Improving a minibinder against a PRC-barrel protein, one swap at a time

The target is a PRC-barrel domain-containing protein from Bacillota.

Target sequence: MWVDEQQTLWEERNRDIWQLPIISDDGEYCGNVIAQIVEPQEYLVRYLVVFSKGEQKHYLLPSDTVERIDQVVQCKVEAAYLRELPPFGRQISRQFEEEVYKAIGLTPYWE

The binder is a 68-residue miniprotein.

Starting sequence: LEILDIIRLARLAGSEVVDLVMVIRLRNGNLVLIIYSDGGIDEIEVPDDEEEILRSLRRTFREIRARQ

This is the structural model for those sequences.
Amino acid sequence: MWVDEQQTLWEERNRDIWQLPIISDDGEYCGNVIAQIVEPQEYLVRYLVVFSKGEQKHYLLPSDTVERIDQVVQCKVEAAYLRELPPFGRQISRQFEEEVYKAIGLTPYWE
Amino acid sequence: LEILDIIRLARLAGSEVVDLVMVIRLRNGNLVLIIYSDGGIDEIEVPDDEEEILRSLRRTFREIRARQ
């Protein structure tokens, strides 16, 4: 019997992860989760809202980039790319989401 | 506050009505933004009392459903 890999990732993406630190793929601390954006129709968390004191900005981390969650949120993006994410100001549009995915070089979830 | 409870409550409003829900931890409470499929946005401040958070959200999403 095999385990559905997509179902396993769905369960990780739906965990309650308030205030955990974000650790980049190259091991750098990149802020703390301060909010979650859920998409109820898809039954999942779509983004983590992260505050980076070092960059003095909020940004959206796509849940697609989350590799593992324990004491930290380990993501598959290097810190240099995370620093290039556009600042988030509570307004979300498809255009803003496109900028997020472009900055980290990933195929958007809606394509 | 569990994210799955928020998802379940938001789905009570009708899965085609609520597009996204954003939950923001504030210093003295929580801010919940409800982003509708038609682009509308509602903002709800809930106190830093976990029982009140869930009760307030449940009431809000049931009211949204009743207005459809």
């Amino acid at each position: 019997m095999w385990v559905d890999e997509q179902q396993t990732l769905w369960e990780e993406r739906n965990r309650d992860i308030w205030q955990l630190p974000i650790i980049s793929d190259d091991g750098e601390y990149c802020g703390n989760v301060i909010a979650q954006i859920v998409e109820p129709q898809e039954y999942l968390v779509r983004y983590l809202v992260v505050f980076s004191k070092g960059e003095q900005k909020h940004y959206l981390l796509p849940s697609d980039t989350v590799e593992r969650i324990d004491q930290v949120v380990q993501c598959k993006v290097e810190a240099a790319y995370l620093r290039e994410l556009p600042p988030f100001g509570r307004q979300i549009s498809r255009q803003f989401e496109e900028e997020v995915y472009k900055a980290i070089g990933l195929t958007p979830y809606w394509e | 506050l569990e994210i799955l409870d928020i998802i379940r409550l938001a789905r009570l409003a009708g899965s085609e009505v609520v597009d996204l829900v954003m939950v923001i931890r504030l210093r003295n409470g929580n801010l919940v933004l409800i982003i509708y499929s038609d682009g509308g946005i509602d903002e709800i401040e809930v106190p830093d009392d976990e029982e009140e958070i869930l009760r307030s959200l449940r009431r809000t999403f049931r009211e949204i459903r009743a207005r459809q």

The site centers on the target's strand from I34 to E39 and the short helix beginning at P40, with W18, Y43, L44, V45, F88 and I92 nearby. The binder's first strand pairs with that target strand, and its first helix lies against V38, P40 and Y43. All structures and binding effects described here are computed predictions, not experimental measurements. Each mutant is compared with the baseline, the best design so far, which is initially the starting sequence.

The first swap is R25->W, on the binder's first strand, where arginine rests against the target's W18. The mutant ranks far lower and cannot be placed reliably on the target. A rigid indole may fit poorly where a flexible, charged chain lay.

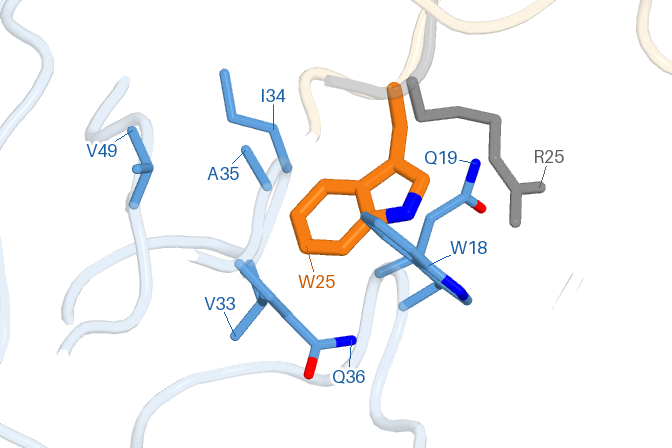
R25->W laid onto the baseline pose near target W18, Q19 and I34, with the old side chain gray, the new one orange and target residues blue. These views use one predicted model apiece and draw its polar contacts as dashes; the text goes by what most predictions agree on, which may be fewer bonds.

On the same strand, M22->I replaces a methionine that touches the target's A35, I37 and F88. Predicted affinity decreases, and the pose becomes uncertain. Isoleucine branches close to the backbone and may lack the reach this spot needs.

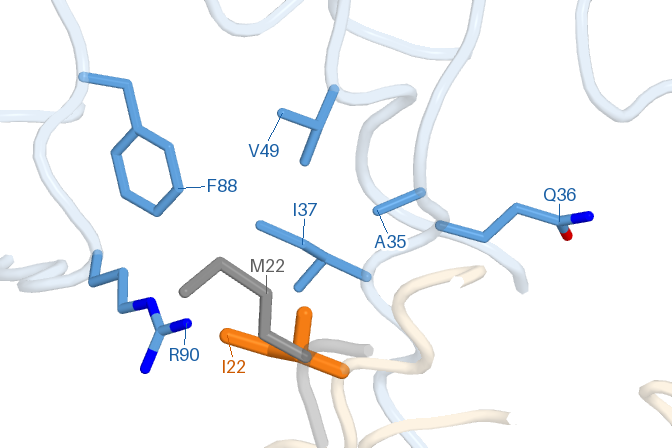
M22->I with target A35, I37, F88 and R90.

R8->Y changes a residue of the binder's first helix that has no lasting contact with the target. The calculation strongly disfavors it, and no dependable pose emerges. The contacts do not explain why.

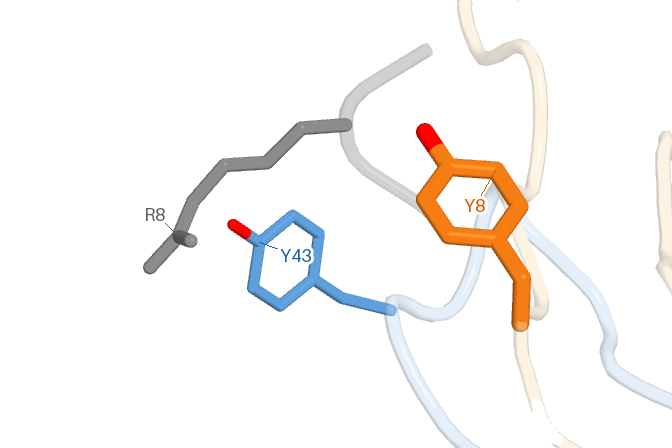
R8->Y laid onto the baseline pose near target Y43.

R8->V puts a small, branched side chain in place of the same non-contacting arginine. This mutant also ranks much worse, with no settled pose. Both swaps remove a charged residue that suits helices, so the cost may lie within the binder itself.

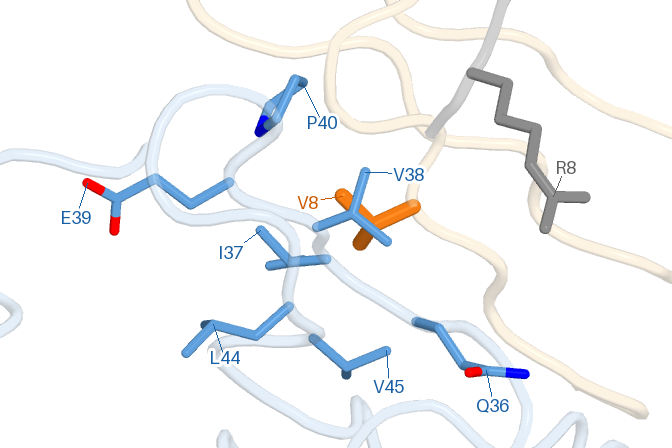
R8->V laid onto the baseline pose near target V38, P40 and L44.

In the binder's second strand, S37->R replaces a serine that makes no regular contact with the target. Predicted affinity increases sharply, and this mutant becomes the baseline. R37 only grazes the target's Q41, while the binder's L4 now meets target Y43. Added positive charge might suit the acidic target, but these small contact changes hardly explain so large a gain.

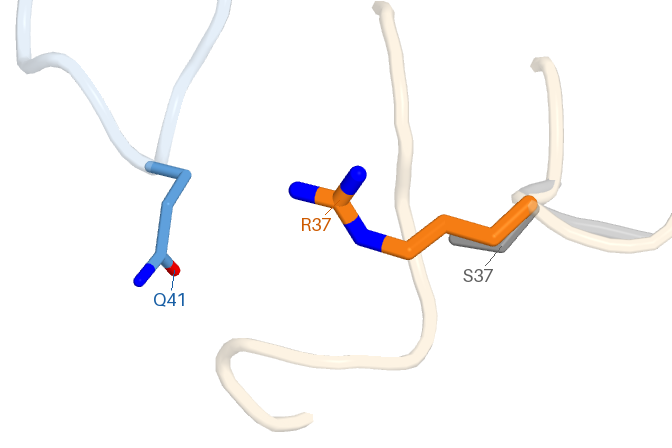
S37->R near target Q41, with the old binder laid onto the new pose.

D48->E lengthens an acidic residue in a binder loop, again without steady target contact. The mutant ranks far lower and its placement is unreliable. Aspartate often stabilizes turns, which may matter here, though the interface offers no explanation.

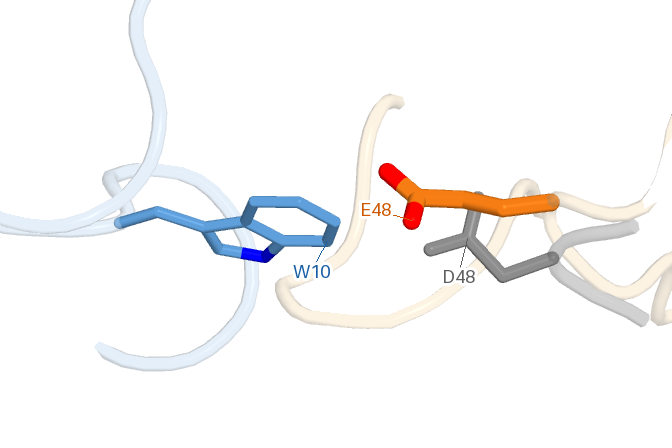
D48->E laid onto the baseline pose near target W10.

V21->I enlarges a first-strand residue that lies against the target's V38 and hydrogen bonds with it, backbone to backbone. It ranks worse. Both interactions survive, I21 also reaches target P40, and the backbone of binder S15 bonds to target Q41. The contacts do not account for the drop, a reminder that touching more need not mean fitting better.

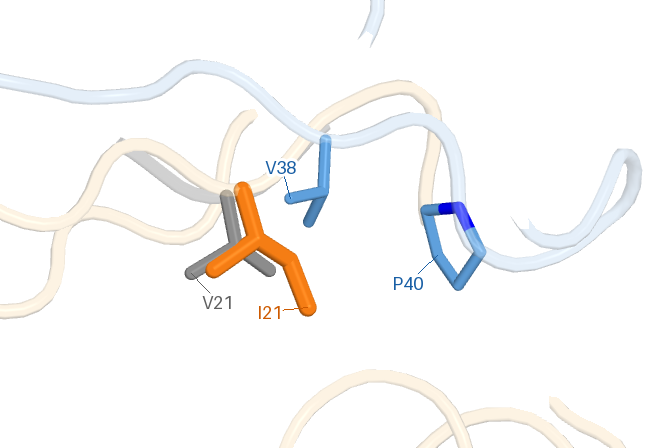
V21->I with target V38 and P40.

R11->E reverses a charge on the first helix. In the baseline, this arginine hydrogen bonds to the backbone of the target's P40 and Q41 and leans on P40 and Y43. The modelled interface deteriorates badly. E11 is left with a hydrogen bond to Y43, and binder V21 no longer packs against target V38. The likely cause is that arginine can donate hydrogen bonds to backbone carbonyls, whereas glutamate cannot.

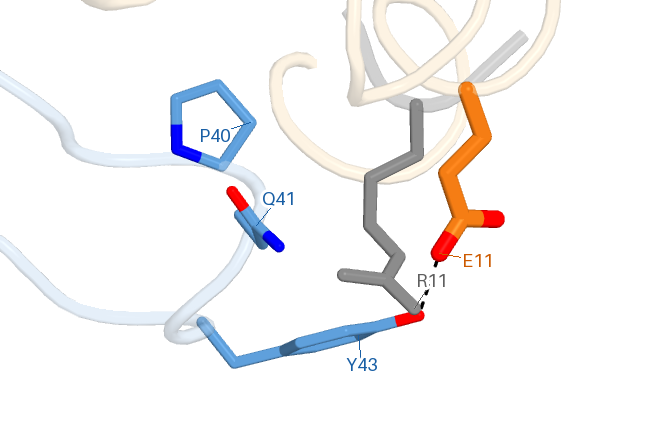
R11->E with target P40, Q41 and Y43.

V21->E puts a charge in place of the valine that pairs with and touches the target's V38. This swap is heavily disfavored, and the pose is in doubt. A carboxylate probably sits poorly against that nonpolar neighbor. Since isoleucine also fell short, both size and greasiness seem to count.

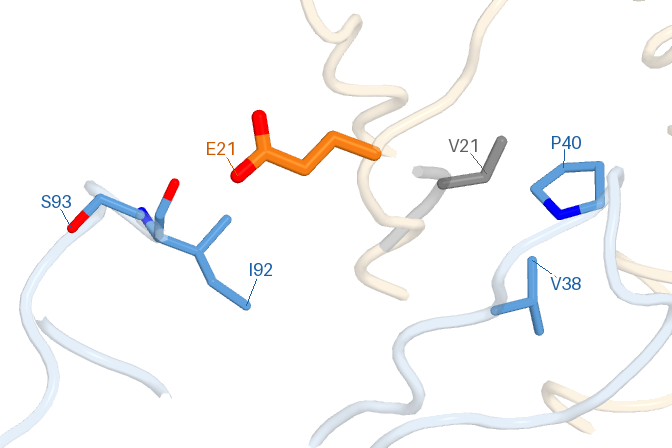
V21->E laid onto the baseline pose near target V38, P40 and I92.

R25->T shortens the arginine, which in the current baseline lies against the target's W18 and D16 and forms a salt bridge with D16. The mutant ranks lower. T25 merely brushes target Q7, Q19 and I34. Like tryptophan, threonine lacks the long, positively charged chain that appears to suit this patch.

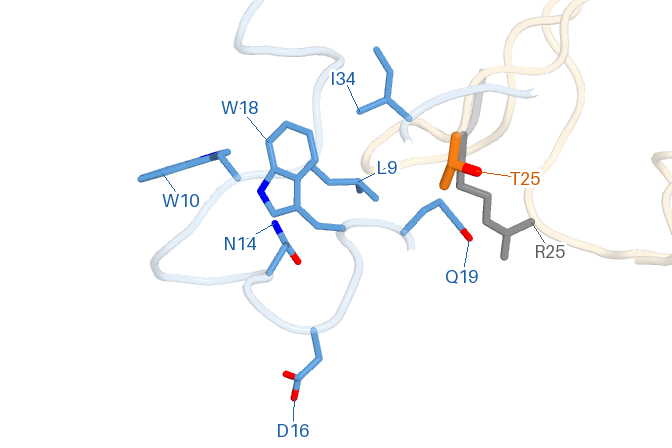
R25->T with target D16, W18, Q19 and I34.

L20->N makes a first-strand residue polar where leucine nestles among the target's I37, E39 and I92. Predicted affinity decreases steeply, with no trustworthy pose. An amide is probably a poor partner for the target's isoleucines.

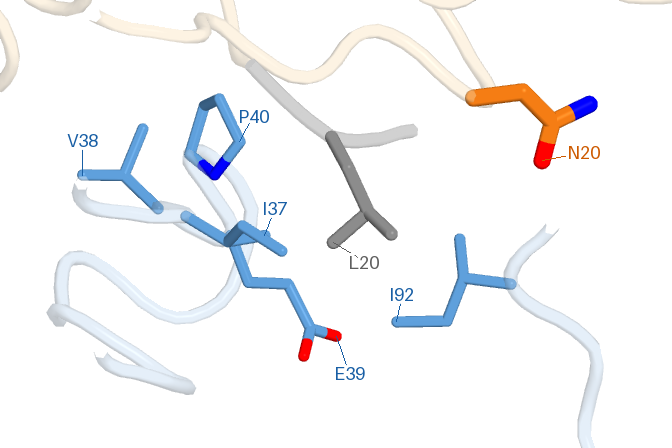
L20->N laid onto the baseline pose near target I37, E39 and I92.

I7->L changes only the branching of a helix residue that touches the target's V38, P40, Y43 and L44. The mutant ranks far worse. L7 keeps the other contacts but loses P40, and binder R11 loses its packing on P40 and its bonds to the P40 and Q41 backbone. Isoleucine's shape may hold the helix where R11 can reach.

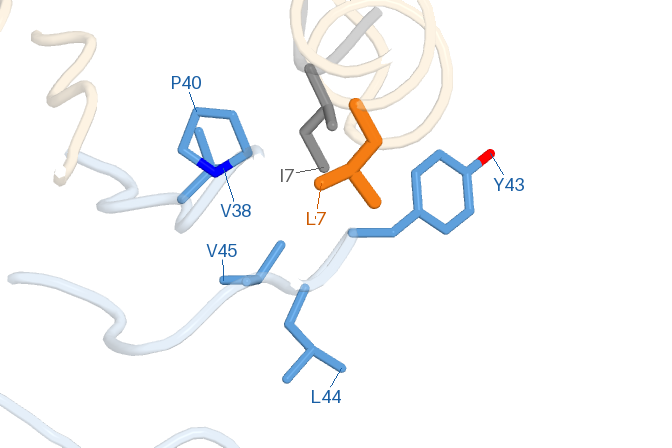
I7->L with target V38, P40, Y43 and L44.

L26->A trims a first-strand leucine that has no consistent contact with the target. The calculation disfavors it. Alanine makes no steady contact either, so the loss may come from weaker packing within the binder or from alanine's lower preference for strands.

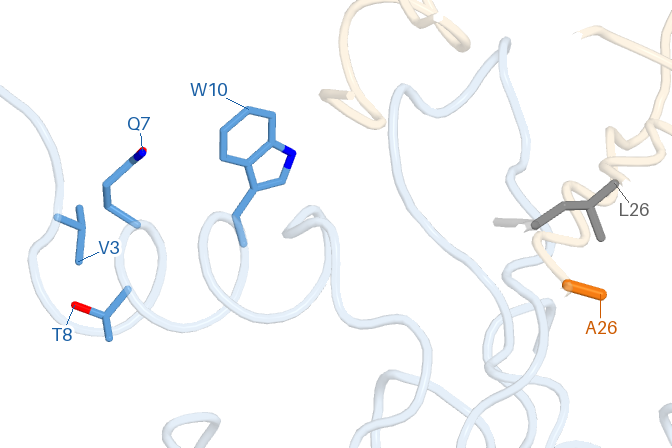
L26->A with target V3, Q7, T8 and W10.

L20->S puts a small hydroxyl side chain in place of the leucine beside the target's I37, E39 and I92. The modelled interface deteriorates greatly. S20 only skims target I37, V38 and P40, although binder M22 now touches target R90. Together with the asparagine result, this suggests that position 20 needs nonpolar bulk.

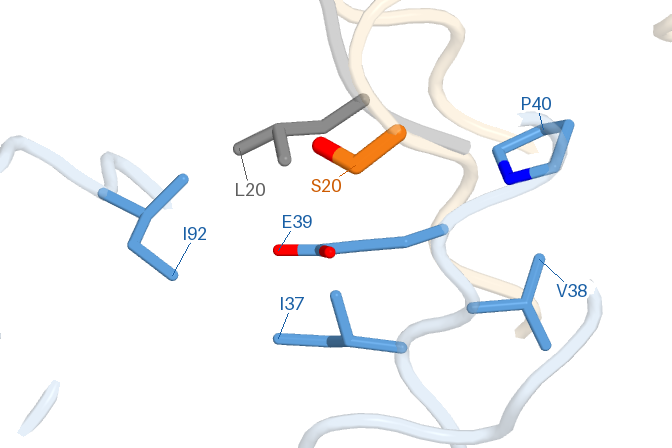
L20->S with target I37, V38, P40 and I92.

M22->E introduces a negative charge where methionine, in this baseline, touches the target's I37 and F88. The mutant ranks far higher and becomes the new baseline. E22 lies against target A35, I37 and V49 and forms a salt bridge with R90. The pose shifts: binder S15 now touches P40 and hydrogen bonds to Q41, and the backbone of binder E16 also bonds to Q41. Meanwhile, binder V21 and I24 lose their packing on target V38 and A35. Glutamate probably suits the spot because its unbranched stem covers nonpolar surface while its tip pairs with arginine.

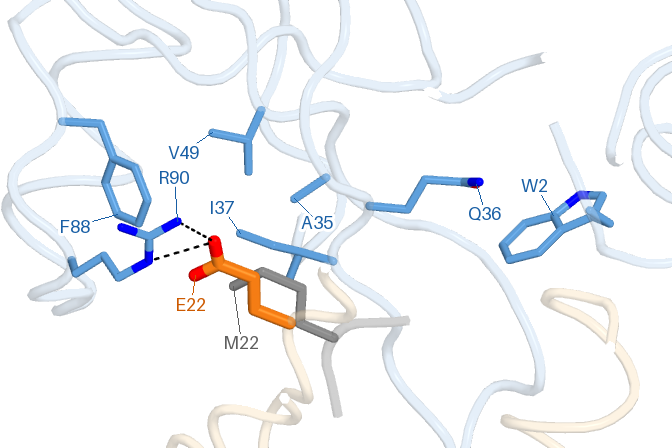
M22->E with target A35, I37, V49, F88 and R90.

E22->L makes the position nonpolar again, removing the glutamate that touches the target's A35, I37 and V49 and pairs with R90. It ranks much lower, and no pose is convincing. Leucine, like methionine and isoleucine, cannot form the salt bridge, which supports the idea that the charge matters.

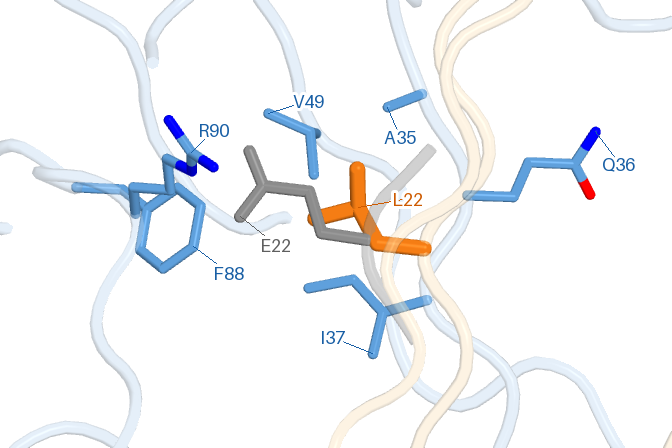
E22->L with target A35, I37, V49 and R90.

E16->D shortens a binder loop residue whose backbone hydrogen bonds to the target's Q41. The swap is strongly disfavored, and the binder's position becomes uncertain. Aspartate has the same backbone atoms, so the contact alone does not explain this, but it may prefer a different loop shape.

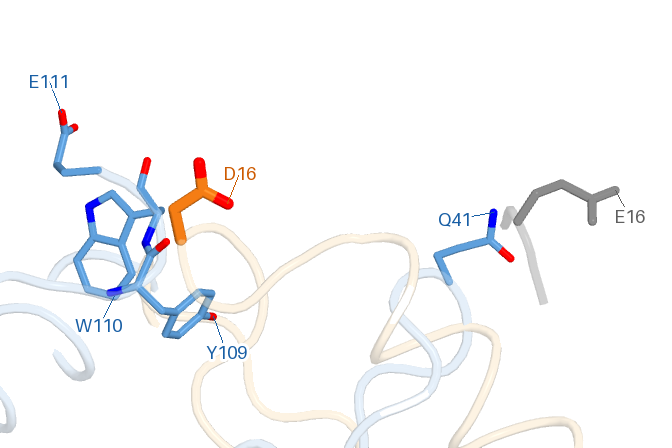
E16->D laid onto the baseline pose near target Q41.

The best design overall carries S37->R and M22->E. It ranks far better than the start, and its interface is predicted with confidence.

Final sequence: LEILDIIRLARLAGSEVVDLVEVIRLRNGNLVLIIYRDGGIDEIEVPDDEEEILRSLRRTFREIRARQ

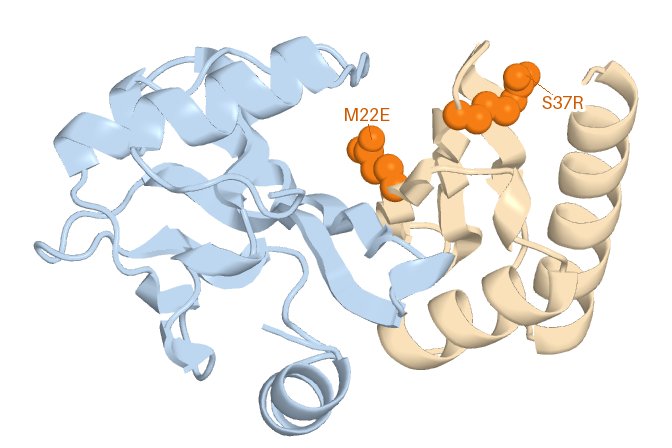
The final complex, with the target pale blue, the binder pale orange and the side chains that differ from the start as orange spheres.

Against this target, the predictions favor a binder strand that pairs through V21 and V23 with the backbone of the target's V38 and Q36. Along that strand, they favor leucine at 20 against target I37 and I92, a compact valine at 21, glutamate at 22 to meet target R90, and arginine at 25 beside target W18. On the helix, I3, I7 and A10 cover the target's nonpolar surface around V38 and P40, with isoleucine preferred over leucine at 7 and arginine at 11 bonding to the P40 and Q41 backbone. The binder's S15 and E16 engage target Q41. Arginine is also favored at 37, for reasons that remain unclear.

The calculations argue against small polar residues at 20, a negative charge at 11 or 21, and branched nonpolar residues at 22. They also advise caution with swaps that look harmless: shortening E16 ranks worse, as does every change tried at binder positions 8, 26 and 48, which make no steady contact with the target.